# Nanobody replacements against the ribosomal silencing factor RsfS

RsfS is a bacterial protein that binds the large ribosomal subunit and keeps it from joining the small one. The site addressed here was a largely hydrophobic face of strands, bordered by loops, a helical segment and several charged residues.

Target sequence: MDYLKKESERRQEEKAQINQIVKRIYAVLDDKQAEDIKVIDISEISVLADYFVIAHGRNVSHIDALVDHVEQKLAEDGVFAKHIEKSTDRGWVLMDYSSVIVHIFSEQDRKFYELERIWADGKRIEDVSAL

Starting nanobody: QVQLQESGGGLVQAGGSLRLSCAASGSILGMLIVGWYRQAPGKQRELVAHSFLEGAPDYADSVKGRFTISRDNAKNTVYLQMNSLKPEDTAVYYCNALAKSESSGVGFYWGQGTQVTVSS

Structure prediction before any mutation:
């Protein structure tokens, strides 16, 4: 019985689906001119999520627009956030897509929280199209 | 619902020590990023320390060498050991966490704060 091989193939298929979600989020953020978009693979250090996608907007209105467009595009593909959290000053929005967590900041809050330091060097995705 | 509760604050003489705790309640699967912040009267809230899941902790320059952040993931609790306290450390101390819960997924949470007062 080849349970280990079947389980490995299932995990690879799940990762491919997750990677497609990351690519779609990146494309929306890029198209809507989010600044300094970073994708960080955290799957080997946490079972809580596979990717962080981090960007900032120019102001609160731009941040809100980025959030709305990500939601709209993913909903067209049948993908819905489990949870969307906004900080009190609206300078940090978290969008929980289960294995993919999107963080949209103001530039000030991005510098303050330094969320991308979760990984030193080794897991940043430099070319999202290669996923 | 996830809630964070700080404890361990109080009045202490300069040069003394305090240990703050921040306990997360609710069905928490884990804390990804935790931090301590402080706010003195009339000032903006400022970072004291971050504890990342895999990275080394980061500290504000004003507390390096005196404060140590740590975490007990089994208890979903974060600690701040504060040594060599100075009057300028007087503030309300807040913890926050990026945490994943069973019921609501990943969220960003703040505690209510605990007062630390350092007398000269």

The structures and binding effects described here, however plausible, were computed and not measured. Numbering runs sequentially along each chain and follows no antibody scheme. A script chose the replacements, all in the binder, and each trial was compared with the template, meaning the best design up to that point.

## Serine in place of Leu98

Against the template, this CDR3 variant lost on predicted affinity. Leu98 had rested on the target's Phe52, Leu94 and His103, and with serine no reliable pose emerged. A small polar side chain probably left this hydrophobic patch unfilled.

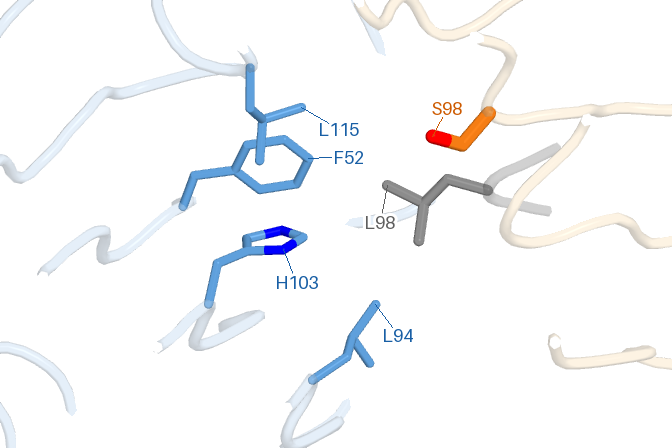
Serine in place of Leu98 near Phe52, Leu94 and His103, with the old side chain gray, the new one orange and target residues blue. Here and below, any dashes link polar atoms that lie close in one sampled model; some don't hold up in repeat predictions, and the text doesn't count them.

## Leucine in place of Lys100, threonine in place of Ser104, glutamate in place of Phe108

With these CDR3 replacements, the target was predicted to be held more weakly. Lys100 had hydrogen-bonded to the backbone of target Leu48, Ser104 had grazed target His83, and Phe108 had covered target Glu85 and Trp92. The variant could not be placed with confidence. Losing the lysine's bond or bringing two glutamates together may have hurt.

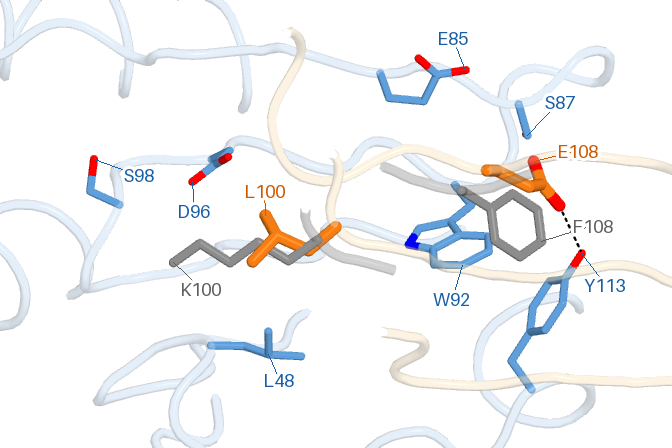
Glutamate in place of Phe108 and leucine in place of Lys100, near target Leu48, Glu85 and Trp92.

## Isoleucine in place of His50, leucine in place of Phe52, glycine in place of Leu53, isoleucine in place of Ala56

The computed outcome of this CDR2 trial was strongly positive for binding. The binder's Phe52 had lain against target Arg117 and Ile118, whereas leucine reached Ile45, Phe52 and Ile118, a hydrophobic cluster on the target. Ile50 also met target Ile118, Ile56 formed a backbone hydrogen bond to target Asp121, and Gly53 gave up the leucine's contact with target Ser46. Binder Asp58 no longer sat near the like charge of target Glu114.

The loop seemed better seated, although no single replacement could be credited. All four entered the template.

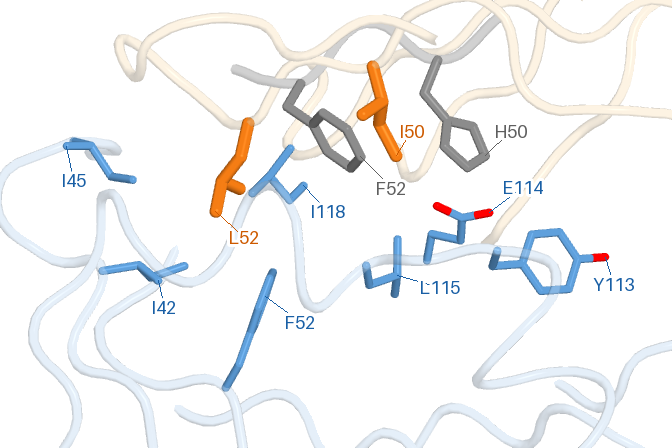
Leucine in place of Phe52 and isoleucine in place of His50, near target Ile45, Phe52 and Ile118.

## Glutamate in place of Gly55

This CDR2 variant lost to the template on predicted affinity. Glutamate leaned on target Ile45, which glycine had only brushed, but binder Glu54 lost its backbone hydrogen bond to that residue, and Leu52 left target Phe52. The loop may have needed glycine's flexibility.

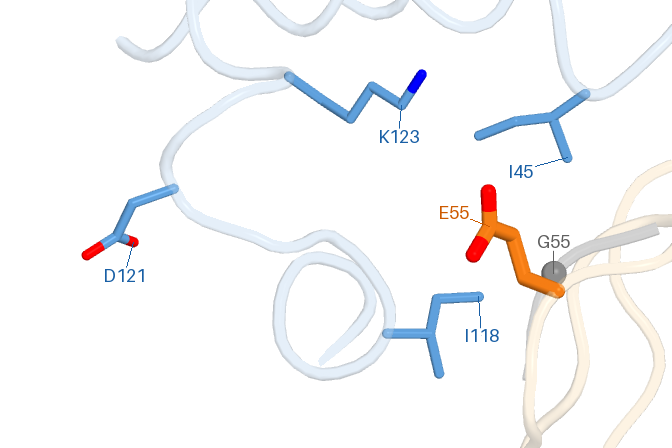
Glutamate in place of Gly55, near target Ile45 and Asp121.

## Asparagine in place of Phe108

With this CDR3 replacement, the model had the target held more tightly. Phenylalanine had spread over target Glu85, Ser87, Trp92 and Leu94. Asparagine kept the Trp92 contact and made a backbone hydrogen bond to Glu85, so the smaller residue perhaps let the main chain settle closer. Asn108 joined the template.

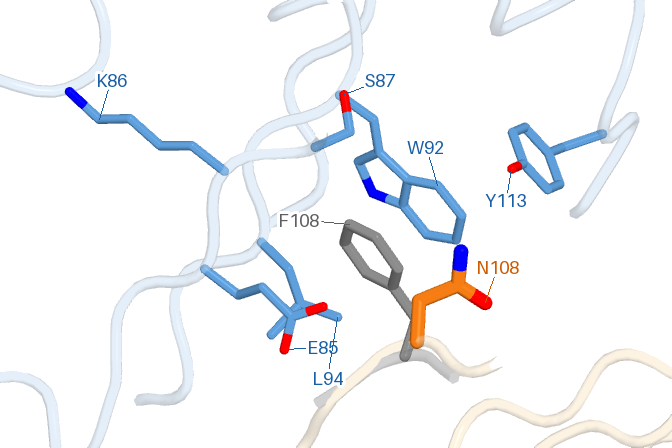
Asparagine in place of Phe108, near target Glu85, Trp92 and Leu94.

## Arginine in place of Leu32, leucine in place of Ile50, arginine in place of Asn96, leucine in place of Ser104

The computed outcome of this trial across all three CDRs was strongly negative, and no dependable pose was found. In the template, Leu32 and Ile50 had touched target Leu48 and Ile118 respectively, Asn96 had skimmed target Tyr113, and Ser104 had made a backbone hydrogen bond to target His83. Arginines beside hydrophobic surface were plausible but unproven causes.

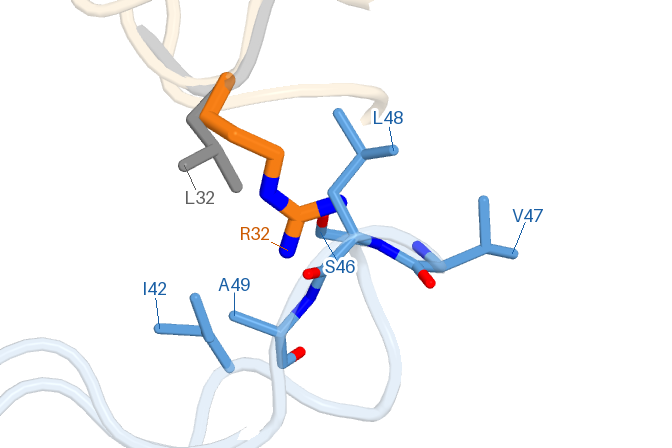
Arginine in place of Leu32 near target Leu48, with the variant laid onto the template's pose.

## Phenylalanine in place of Leu32, glutamate in place of Ser51, asparagine in place of Leu98

Against the template, this variant lost heavily on predicted affinity. In CDR1, Phe32 reached beyond target Leu48 to Ile42, Ala49, Phe52 and Ile101, while Glu51 in CDR2 found no steady partner. Asn98 kept target Trp92 but lost Leu94, and binder Asn108 lost its backbone bond. The ring's extra contacts apparently could not make up for the rest.

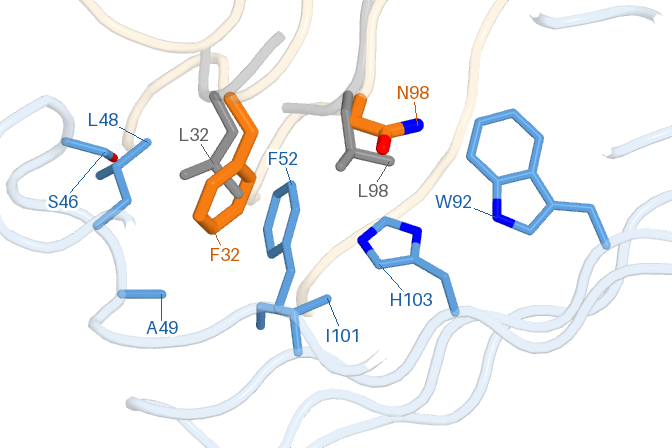
Phenylalanine in place of Leu32 and asparagine in place of Leu98, near target Leu48, Phe52 and Trp92.

## Serine in place of Ile50, valine in place of Leu52, proline in place of Gly53, isoleucine in place of Val106

With these replacements, the target was expected to be held far more weakly. Leu52 had contacted target Ile42, Ile45, Phe52, Ile118 and Trp119, of which valine retained only Trp119. Binder Glu54 lost its backbone bond to target Ile45, possibly because proline constrained CDR2. Ser50 and Ile106 kept their predecessors' partners, so suspicion fell on positions 52 and 53.

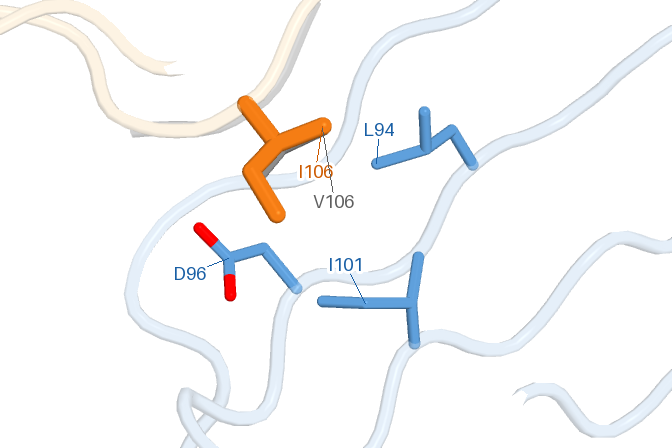
Isoleucine in place of Val106, near target Leu94, Asp96 and Ile101.

## Phenylalanine in place of Leu29, threonine in place of Leu52, asparagine in place of Asp58

The computed outcome was strongly negative for binding. Thr52, shorter and more polar than leucine, touched only Ile118 of the target's cluster. Asn58 traded a salt bridge with target Arg117 for a neutral hydrogen bond, and Phe29 in CDR1 made no lasting contact. Either CDR2 change could have been costly.

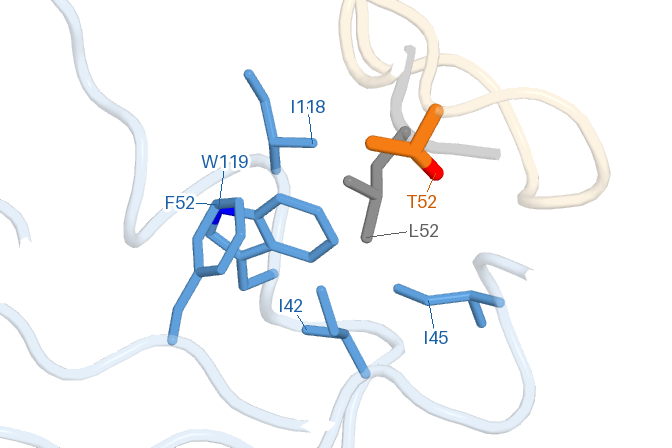
Threonine in place of Leu52, near target Ile45, Phe52 and Ile118.

## Histidine in place of Ile50, isoleucine in place of Ser104, arginine in place of Gly107

Against the template, this variant won on predicted affinity. The restored His50 kept target Ile118, touched Glu114 and hydrogen-bonded to the backbone of Tyr113. In CDR3, Ile104 exchanged a backbone bond to target His83 for packing, and Arg107 formed a salt bridge with target Glu85, which glycine had scarcely reached. The new polar pairings may have outweighed the lost backbone bonds, including that of binder Asn108. All three replacements were carried forward.

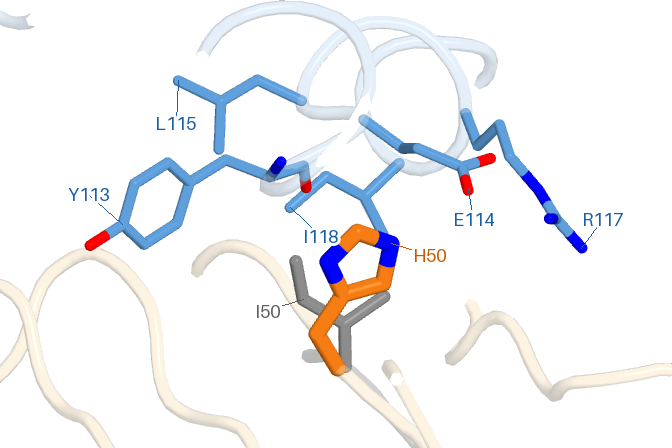
Histidine in place of Ile50, near target Tyr113, Glu114 and Ile118.

## Glutamine in place of Gly53, leucine in place of Val106, asparagine in place of Arg107

With this combination, the predicted hold on the target was far weaker. Gln53 added hydrogen bonds to target Ser46 and the Val47 backbone, and Leu106 kept valine's contacts with target Leu94, Asp96 and Ile101. Asn107, however, lacked the charge to pair with target Glu85. That was the visible loss, though it was not tested alone.

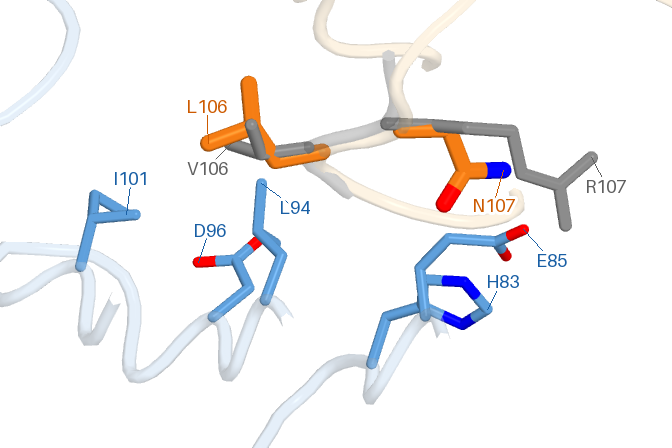
Leucine in place of Val106 and asparagine in place of Arg107, near target Glu85, Leu94 and Ile101.

## Glycine in place of Leu32, aspartate in place of Gly53, tyrosine in place of Leu98

The computed outcome was strongly negative, with no trustworthy pose. Glycine removed the side chain that had met target Leu48, aspartate put a charge near target Ile45, and tyrosine may have been too bulky for target Trp92 and Leu94. Their effects could not be separated.

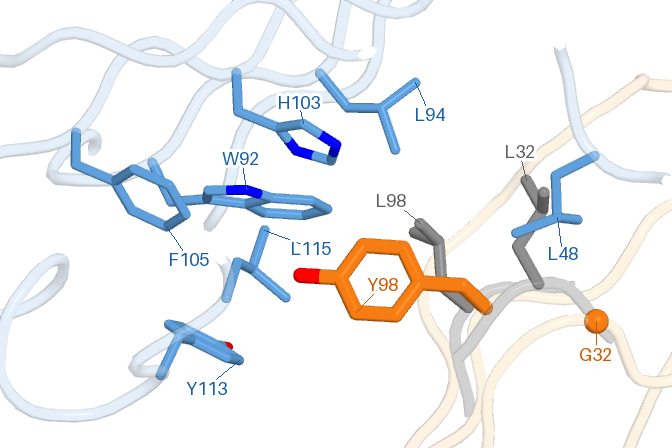
Tyrosine in place of Leu98 and glycine in place of Leu32, near target Leu48, Trp92 and Leu94.

## Valine in place of Leu29, leucine in place of Ser51, arginine in place of Ile56

This variant lost to the template by a wide margin in predicted affinity. Arg56 added a salt bridge to isoleucine's contacts with target Asp121, while Val29 and Leu51 had no steady partners. Binder Ile33 slipped off target Leu115, and binder Glu54 stopped packing against target Ile45. These changes did not explain so large a drop.

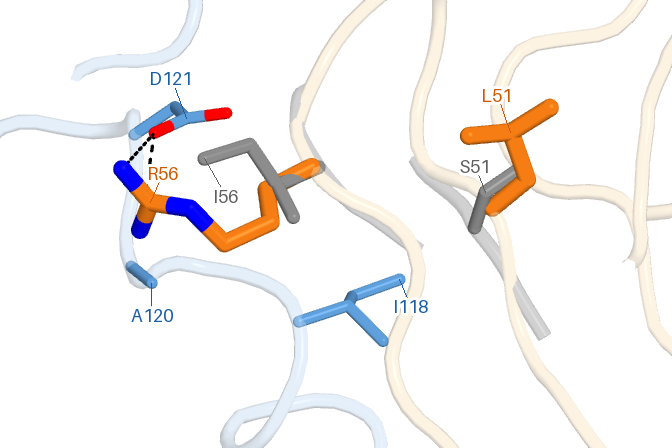
Arginine in place of Ile56 and leucine in place of Ser51, near target Ile118 and Asp121.

## Tryptophan in place of Leu52

With this CDR2 replacement, the target was predicted to be held more weakly. Tryptophan kept target Ile45 and Ile118 but exchanged Phe52 for Trp119, and binder Ile56 lost its packing against target Asp121. The large ring probably fitted the cluster less well than leucine.

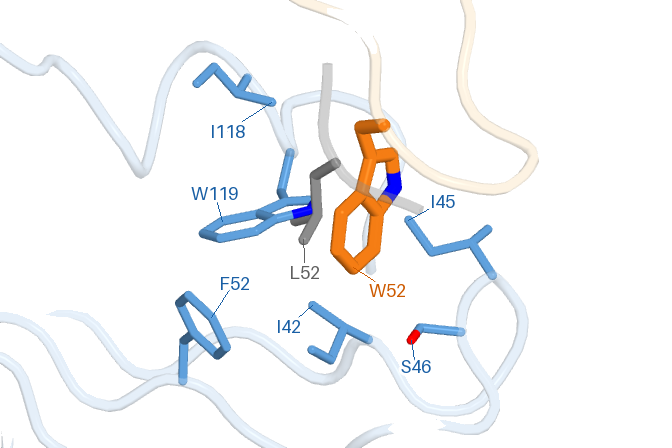
Tryptophan in place of Leu52, near target Ile45, Phe52, Ile118 and Trp119.

## Phenylalanine in place of Leu32, phenylalanine in place of Leu98, tyrosine in place of Asn108

The computed outcome was strongly negative, and the binder's placement was uncertain. Leu32 had met target Leu48, while Leu98 and Asn108 had shared target Trp92. Three added rings may have crowded these surfaces.

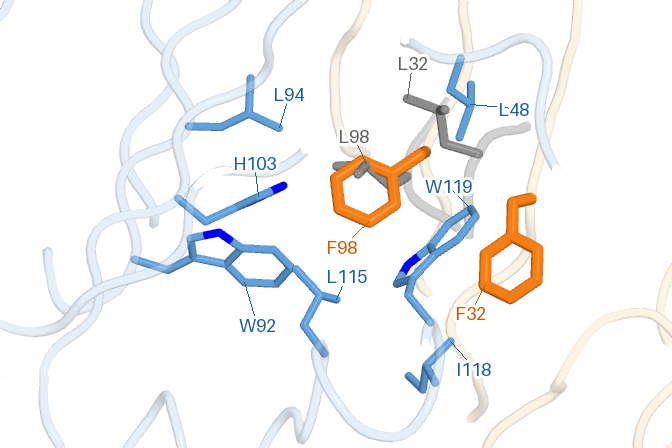
Phenylalanine in place of both Leu98 and Leu32, near target Leu48, Trp92 and Leu94.

## What the predictions favored

The best design carried Leu52, Gly53, Ile56, Ile104, Arg107 and Asn108, with His50 restored. Its interface was modelled with confidence, and its predicted binding was far better than the starting nanobody's.

Final nanobody: QVQLQESGGGLVQAGGSLRLSCAASGSILGMLIVGWYRQAPGKQRELVAHSLGEGIPDYADSVKGRFTISRDNAKNTVYLQMNSLKPEDTAVYYCNALAKSESIGVRNYWGQGTQVTVSS

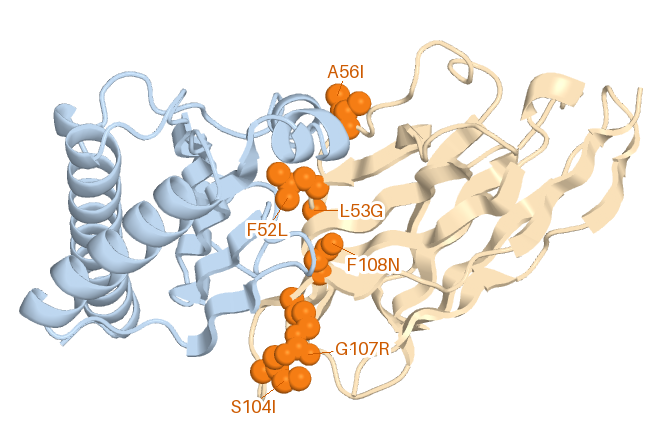
The final complex, with the target pale blue, the binder pale orange and side chains that differ from the start as orange spheres.

The predictions favored medium-sized aliphatic side chains at the center. Binder Leu52 met target Ile45, Phe52 and Ile118, supported by binder Ile33. Leu98 covered target Trp92 and Leu94, Val106 met target Leu94 and Ile101, and Leu32 and Lys100 held target Leu48. The framework's Tyr37 and Trp110 covered target Phe112.

Around that center, the favored design paired binder Asp58 with target Arg117 and binder Arg107 with target Glu85. It also had His50 bonded to the target's backbone, glycines at 53 and 55, and asparagine at 108.

The clearest things to avoid, each tested alone, were serine at binder position 98, glutamate at 55 and tryptophan at 52. Combined trials also argued, less firmly, against shortening Leu52, replacing Leu32, putting rings at 98 or removing either salt bridge. Added contacts alone did not ensure better predicted binding.